# Mutating a minibinder against a Vibrio DUF386 protein

The target is a DUF386 domain-containing protein from Vibrio.

Target sequence: MILGNLNDINLKNDIPEQIWNALKFVRDNDLNKLDDGRYNIDGDNLFINVMTVDSVSKDSKSCELHRNYADIQILIEGEELMEYATSREEFLPVTEYDATNDFQSINPTGGVSTLILKPNMFAVFYPNEPHKPTCFINEIKTIRKAVLKVHTNFLQKLI

Starting binder: GEKKVELDGEELTLDEAKAKIEEYPHDFAFAVLKAAEKLGDDPEYAEAIRELQRALKRAYFEQ

Backbone model:
């Protein structure tokens, strides 16, 4: 997991190259110029989901897990709480793994940490890292965010 | 009169669009994303869109 800020001048030197290459694409461009929707950069290997949603209680949903994608979750507007678990192997499944959507709901049984995001902050969740995004801090807020989906094919291409 | 694609409100031939993407990728990156979302499933434009997406991928990710 990586927590960072798009405005950080040291970002290139502090993160893995393929994560930087994906972030450079969105850092060089204003995400506010995209309407909500899905935009393919390199087919299913690299794409962006832009969304406007109401945040929810962290207690109203389970953590999610992806096997074939890293998530780069970028807050554009509002405020967002996320949870994540540092242990990739300590969880109870809530659902079976859905291979079509690369998705599984799980409940972590190990340590859980809390992230607070402000606009321009981002969180990177690697494959198999449990996370619970889109939660409110104190009360429901409408937030705007982008989720950059990075397939392992893209992650491995230059590493 | 051949097929044209709209990038940032400007109608361009495929060759013109590829040249702009290669020379000014930062200026046209999101225009290509929008064009692909609008026209990527249209049989008349699908191959042209794929060529623009390949040009953008080269400009950003292949050195």
């Amino acid at each position: 997991m990586i927590l960072g800020n798009l405005n950080d001048i040291n970002l290139k030197n502090d993160i893995p190259e393929q994560i930087w290459n994906a972030l450079k694409f969105v850092r060089d461009n204003d995400l506010n110029k995209l309407d909500d929707g899905r935009y393919n950069i390199d087919g299913d290997n690299l794409f962006i989901n832009v969304m406007t949603v109401d945040s929810v209680s962290k207690d109203s949903k389970s953590c999610e897990l992806h096997r074939n994608y890293a998530d780069i979750q970028i807050l554009i507007e509002g405020e967002e709480l996320m949870e994540y678990a540092t242990s990739r192997e300590e969880f109870l499944p809530v659902t079976e793994y859905d291979a079509t959507n690369d998705f599984q709901s799980i409940n972590p049984t190990g340590g859980v940490s809390t992230l607070i995001l402000k606009p321009n902050m981002f969180a990177v969740f690697y494959p198999n890292e449990p996370h619970k995004p889109t939660c409110f801090i104190n009360e429901i807020k409408t937030i705007r965010k982008a989720v950059l989906k990075v397939h392992t094919n893209f992650l491995q291409k230059l590493i | 009169g051949e097929k044209k694609v709209e990038l940032d409100g400007e109608e361009l031939t495929l060759d013109e669009a590829k040249a702009k993407i290669e020379e000014y990728p930062h200026d046209f990156a999101f225009a290509v994303l929008k064009a692909a979302e609008k026209l990527g499933d249209d049989p008349e434009y699908a191959e042209a869109i794929r060529e623009l997406q390949r040009a953008l991928k080269r400009a950003y990710f292949e050195q």

Every structure and every effect on binding here is computed, and none is measured.

## The binder's aromatic and charged contacts

What is your verdict on Lys57→Asp with Tyr60→Phe, in the binder's third helix: a help, a hindrance or neither? A large hindrance to predicted binding. In the template, our best design so far, Lys57 forms a salt bridge with the target's Asp42, while Tyr60 rests on the target's Phe25 and hydrogen-bonds to its Asn29. The mutant has no reliable placement on the target. Setting acid against acid could explain that, as could removing the tyrosine hydroxyl.

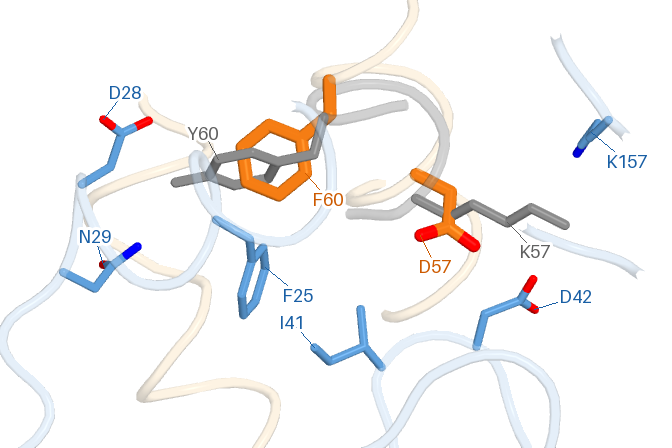
Lys57→Asp and Tyr60→Phe overlaid on the template's pose near the target's Phe25, Asn29 and Asp42, with old side chains gray, new ones orange and target residues blue. Dashes in these pictures mark polar contacts in a single prediction; the discussion ignores those that don't recur across predictions.

How do Phe30→Leu and Tyr60→Trp affect complex formation? It is predicted to be disfavoured. Phe30, in the binder's second helix, covers the target's Phe25, Asn29, Asp30, Leu31 and Leu34. Leucine may cover that patch less well, or tryptophan may be too bulky for Tyr60's place, but the mutant's pose is too uncertain to tell.

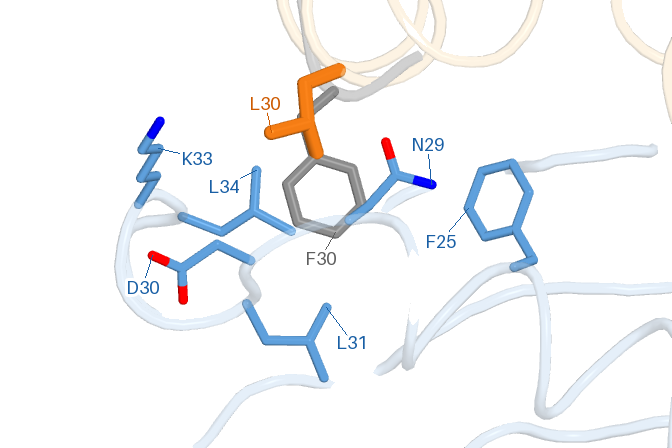
Phe30→Leu beside the target's Phe25, Asn29, Leu31 and Leu34.

Is Lys34→Glu with Phe61→Leu a gain or a loss for binding? Seemingly a large loss, with no dependable pose predicted. The binder's Lys34 lies against the target's Leu34 and hydrogen-bonds to the backbone of the target's Lys33, a donor role glutamate cannot fill. Phe61 nestles among the target's Asn21, Ile41, Leu46 and Phe154, where leucine might leave a gap. Either mutation could be responsible.

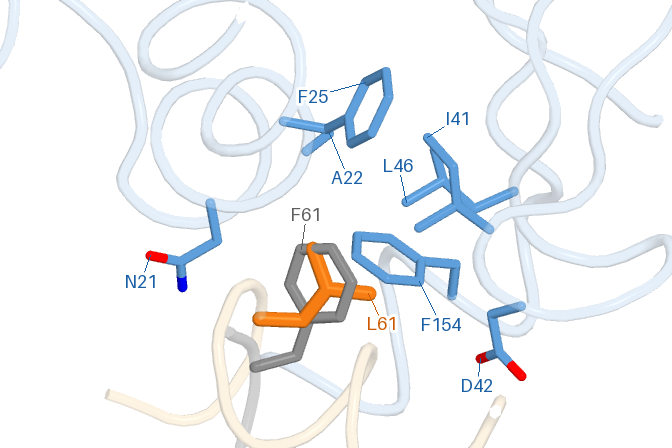
Phe61→Leu among the target's Asn21, Ile41, Leu46 and Phe154.

## Around the binder's Leu33

What is your call on Leu33→Phe, Lys34→Met and Glu62→Ser: keep, cut or indifferent? Cut; predicted binding worsens sharply, and the mutant finds no convincing position. The binder's Leu33 fits against the target's Phe25, Tyr39 and Ile41, which a rigid ring may crowd. Methionine gives up Lys34's hydrogen bond. Glu62, in the binder's tail, has no lasting contact to lose and is the least likely culprit.

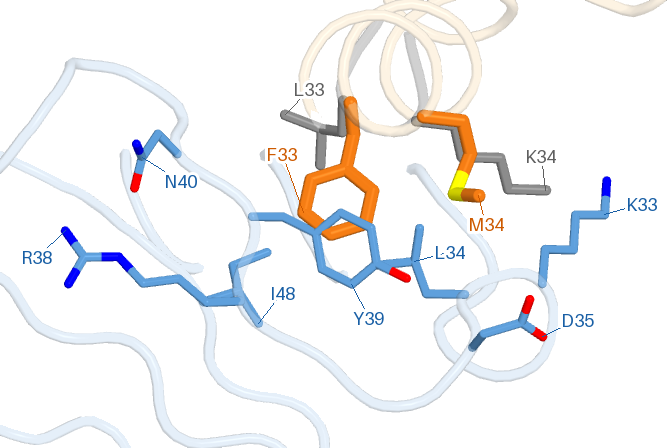
Leu33→Phe and Lys34→Met overlaid on the template's pose near the target's Lys33, Leu34 and Tyr39.

Is a mutant with Phe30→Leu and Leu33→Asp likely to gain or lose affinity? It is expected to lose a great deal. No trustworthy pose emerges, so we reason from the template. Aspartate would press a charge against the target's Phe25 and Ile41, and burying an unpaired charge is costly. The smaller side chain at binder position 30 may add to the damage.

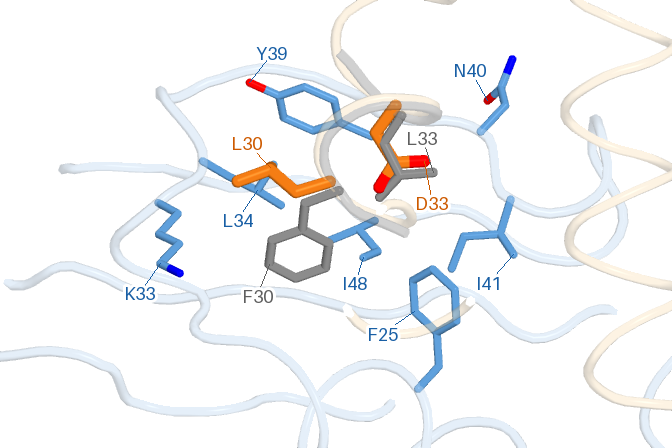
Phe30→Leu and Leu33→Asp overlaid on the template's pose near the target's Phe25, Leu34, Tyr39 and Ile41.

Do Leu33→Ile, Lys34→Leu and Phe61→Arg strengthen predicted binding? No, it gets much weaker, and the placement becomes unreliable. Arginine brings a charge to the greasy site formed by the target's Ile41, Leu46 and Phe154, making it a natural suspect. Yet isoleucine also reshapes the contact with the target's Phe25 and Tyr39, and leucine cannot make Lys34's hydrogen bond.

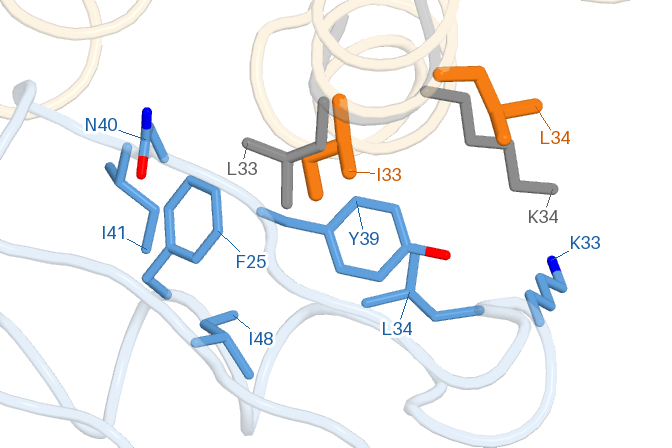
Leu33→Ile and Lys34→Leu overlaid on the template's pose near the target's Phe25, Lys33, Leu34 and Tyr39.

## Facing the target's strands and loop

Does Glu37→Gln help, hinder or do neither? It helps predicted binding, and this mutant becomes the template. Both side chains, on the binder's second helix, lie against the target's Tyr39, and the binder's Gln53 now hydrogen-bonds to the backbone of the target's Asn40. Glutamine keeps the length and sheds the charge, which plausibly suits a spot near the target's acidic Asp36.

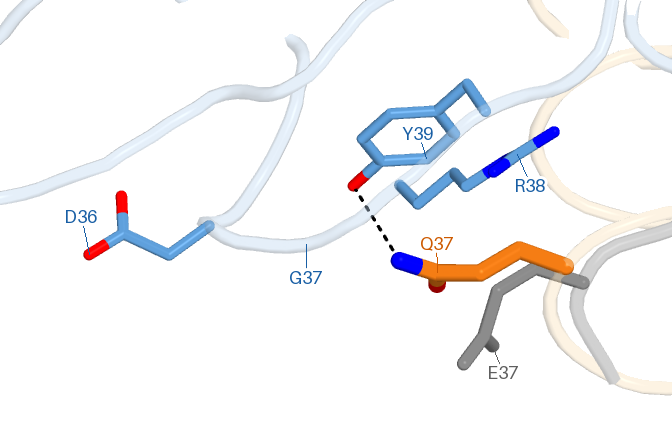
Glu37→Gln beside the target's Asp36, Arg38 and Tyr39.

What do Phe30→Asn and Gln37→Ala do to complex formation? The prediction is that they disfavour it. Asparagine hydrogen-bonds to the backbone of the target's Asn29 and Asp30 and still touches its Leu34, but no longer reaches its Phe25 or Leu31. Alanine stays against the target's Tyr39, while the binder's Leu33 loses the target's Ile41. The new hydrogen bonds apparently do not repay the lost nonpolar surface.

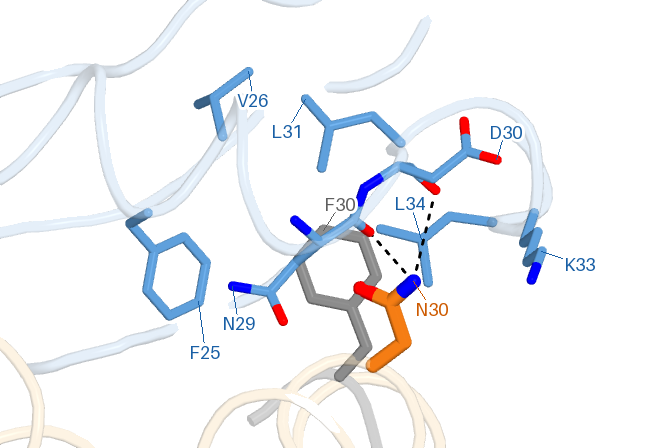
Phe30→Asn beside the target's Phe25, Asn29, Asp30, Leu31 and Leu34.

Would you count Leu33→His with Lys57→Asn as a gain or a loss? By the prediction, a heavy loss, leaving no credible pose. Histidine puts a polar ring where leucine meets the target's Phe25, Tyr39 and Ile41. Asparagine removes Lys57's repulsive closeness to the target's Lys157, but also its salt bridge and packing with the target's Asp42. We cannot separate the two mutations' effects.

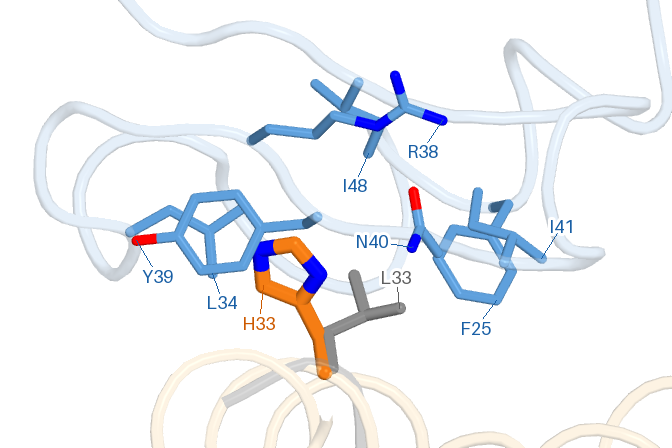
Leu33→His overlaid on the template's pose near the target's Phe25, Tyr39 and Ile41.

## Around the target's Phe25

Should we keep Phe30→Ser with Tyr60→Ile, cut it, or shrug? Cut it; modelled binding is far worse and the pose is uncertain. Both of the binder's original rings touch the target's Phe25, and in this template Tyr60 hydrogen-bonds to the target's Asp28. Serine offers little surface and isoleucine has no hydroxyl, so both packing and polar contact probably suffer.

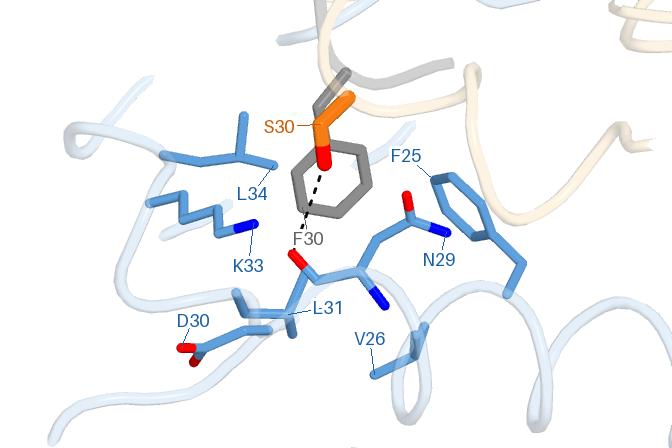
Phe30→Ser beside the target's Phe25, Asn29, Leu31 and Leu34.

Should Leu56→Phe raise or lower affinity? It is predicted to lower it greatly. Leu56, in the binder's third helix, sits against the target's Phe25, and with this mutation alone the binder has no well-defined placement. Ring against ring sounds attractive, but the likely lesson is that this space fits leucine and cannot take something larger and stiffer.

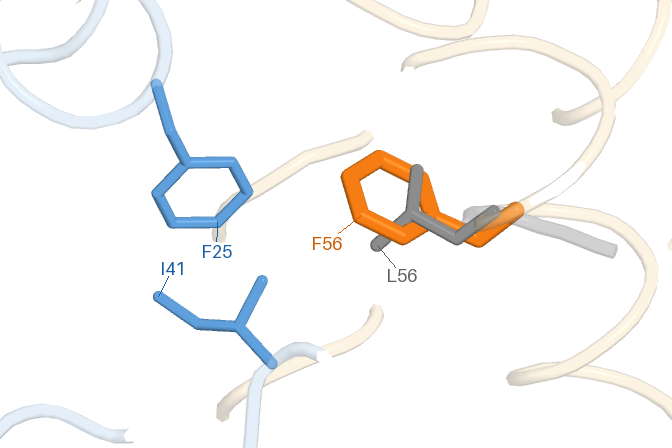
Leu56→Phe beside the target's Phe25 and Ile41.

Does His26→Glu with Phe30→Ile strengthen binding? Yes, in the prediction, and the pair enters the template. His26 rests on the target's Asp28, whereas glutamate only grazes the target's Asp28 and Asn29. Isoleucine covers less than phenylalanine but holds the target's Asn29 and Leu34. The binder's Leu33 trades the target's Ile41 for its Leu34, and the binder's Phe61 leaves the target's Phe25. These contacts do not explain the gain, but they show that position 30 need not be aromatic.

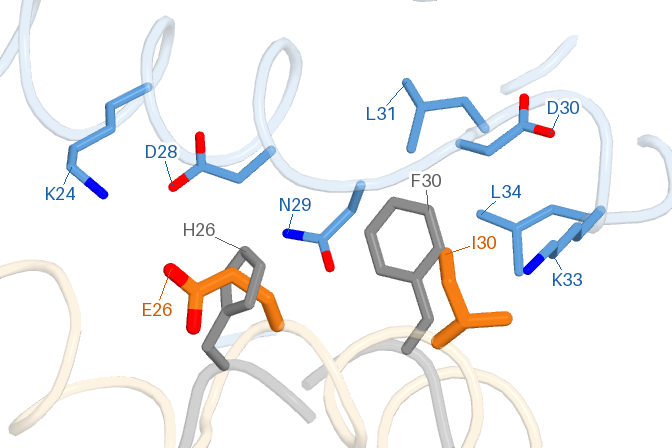
His26→Glu and Phe30→Ile near the target's Asp28, Asn29, Leu31 and Leu34.

Are Gly1→Ser and Ala29→Gly a help, a hindrance or neither? A predicted help, so both are carried forward. The binder's first residue has no steady contact in either form. Ala29 leans on the target's Phe25, while glycine merely brushes the target's Asn29. Meanwhile the binder's Tyr60 picks up a hydrogen bond to the target's Asp28, and its Phe61 reaches the target's Gln18. Removing a methyl group may let the helices settle better, though the glycine is not tested alone.

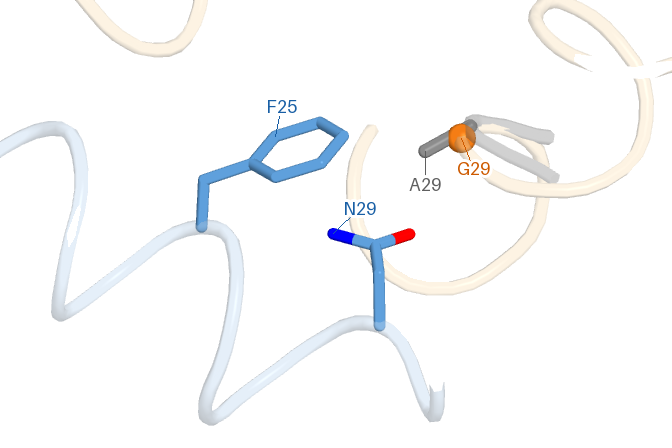
Ala29→Gly beside the target's Phe25 and Asn29.

## Across the binder's second and third helices

How does complex formation respond to Tyr24→Glu, Phe28→Tyr and Ala35→Phe? It is predicted to be favoured, and the template takes all three. None of these binder positions, one in a loop and two in the second helix, steadily touches the target before or after. The binder even loses hydrogen bonds from Lys34 to the target's Lys33 backbone and from Gln37 to the target's Tyr39. The contacts offer no explanation, though an effect on the binder's own fold is possible.

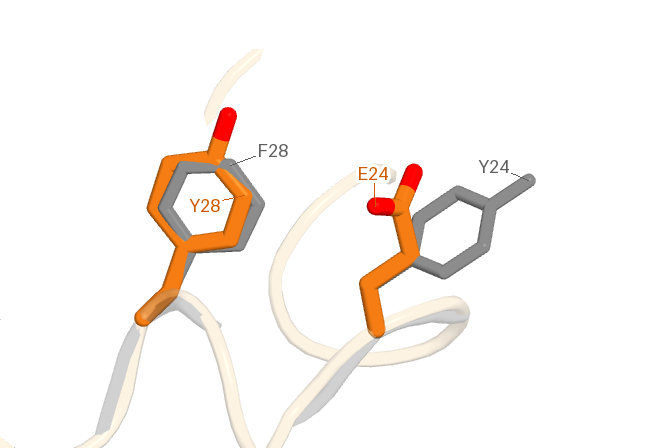
Tyr24→Glu and Phe28→Tyr, with no target residue near enough to be drawn.

Do Glu44→Arg, Ile49→Val and Lys57→Val add up to a gain or a loss? Seemingly neither; predicted binding is a wash, and the template stands. Binder positions 44 and 49 make no persistent contact. Val57 gives up the salt bridge to the target's Asp42, but still packs against that residue and the target's Phe154, and adds the target's Ile41. The binder's Ile30 gains a backbone hydrogen bond to the target's Asn29, while its Phe61 loses one to the target's Gln18 and lets go of Ile41. The salt bridge thus looks replaceable, perhaps because nonpolar packing compensates.

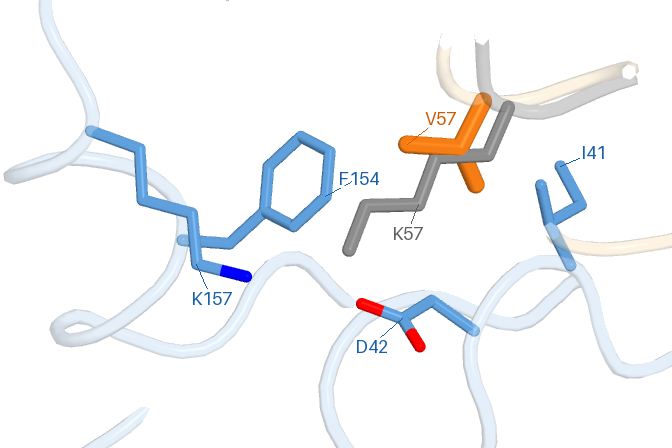
Lys57→Val beside the target's Ile41, Asp42, Phe154 and Lys157.

Are Gly29→Thr, Gln53→Asn and Tyr60→Gln to be kept, cut or met with indifference? Cut; computed binding falls steeply. Gln60 retains only the target's Phe25, losing tyrosine's packing on the target's Lys24 and Asp28 and its hydrogen bonds to the target's Asn21, Asp28 and Asn29. The shorter Asn53 loses the hydrogen bond to the target's Asn40 backbone. Thr29 fills in against the target's Phe25 and Asn29, and the binder's Leu33 regains the target's Ile41, but the binder's Ile30 and Phe61 lose the target's Leu31 and Gln18 respectively. Tyrosine's departure looks costliest, though all three mutations may contribute.

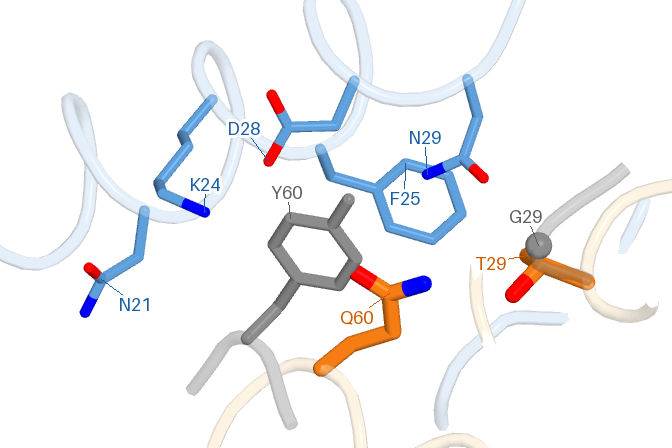
Gly29→Thr and Tyr60→Gln near the target's Asn21, Lys24, Phe25, Asp28 and Asn29.

## What the target wants from a binder

The best design carries Gly1→Ser, Tyr24→Glu, His26→Glu, Phe28→Tyr, Ala29→Gly, Phe30→Ile, Ala35→Phe and Glu37→Gln. Its predicted binding is far better than the starting binder's, and its interface is modelled with confidence.

Final binder: SEKKVELDGEELTLDEAKAKIEEEPEDYGIAVLKFAQKLGDDPEYAEAIRELQRALKRAYFEQ

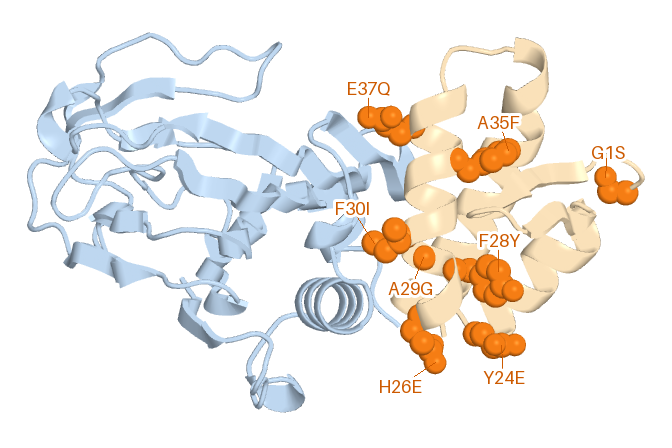
The whole final complex, with the target pale blue, the binder pale orange and side chains that differ from the start as orange spheres.

The predictions favour a closely fitted, largely nonpolar face around the target's Phe25, built from the binder's Leu33, Leu56 and Tyr60. Tyrosine at 60 also hydrogen-bonds to the target's Asp28 and Asn29, and the binder's Phe61 fills the site by the target's Ile41, Leu46 and Phe154. Every mutant altering one of these four binder residues fares worse, although only Leu56→Phe is tested alone.

On the binder's second helix, the predictions favour nonpolar isoleucine at 30 against the target's Leu31 and Leu34, very little bulk at 29, and neutral glutamine at 37 against the target's Tyr39. The binder's Lys34 is worth retaining for its packing on the target's Leu34, though its hydrogen bond appears dispensable. On the third helix, Gln53 has the length to reach the target's Asn40 backbone, and position 57 accepts either lysine or valine beside the target's Asp42.

The clearest thing to avoid is phenylalanine at binder position 56. With less certainty, since the mutations come in combination, the predictions also argue against polar or charged side chains at 30, 33 and 61, aspartate or asparagine at 57, and any replacement for Tyr60.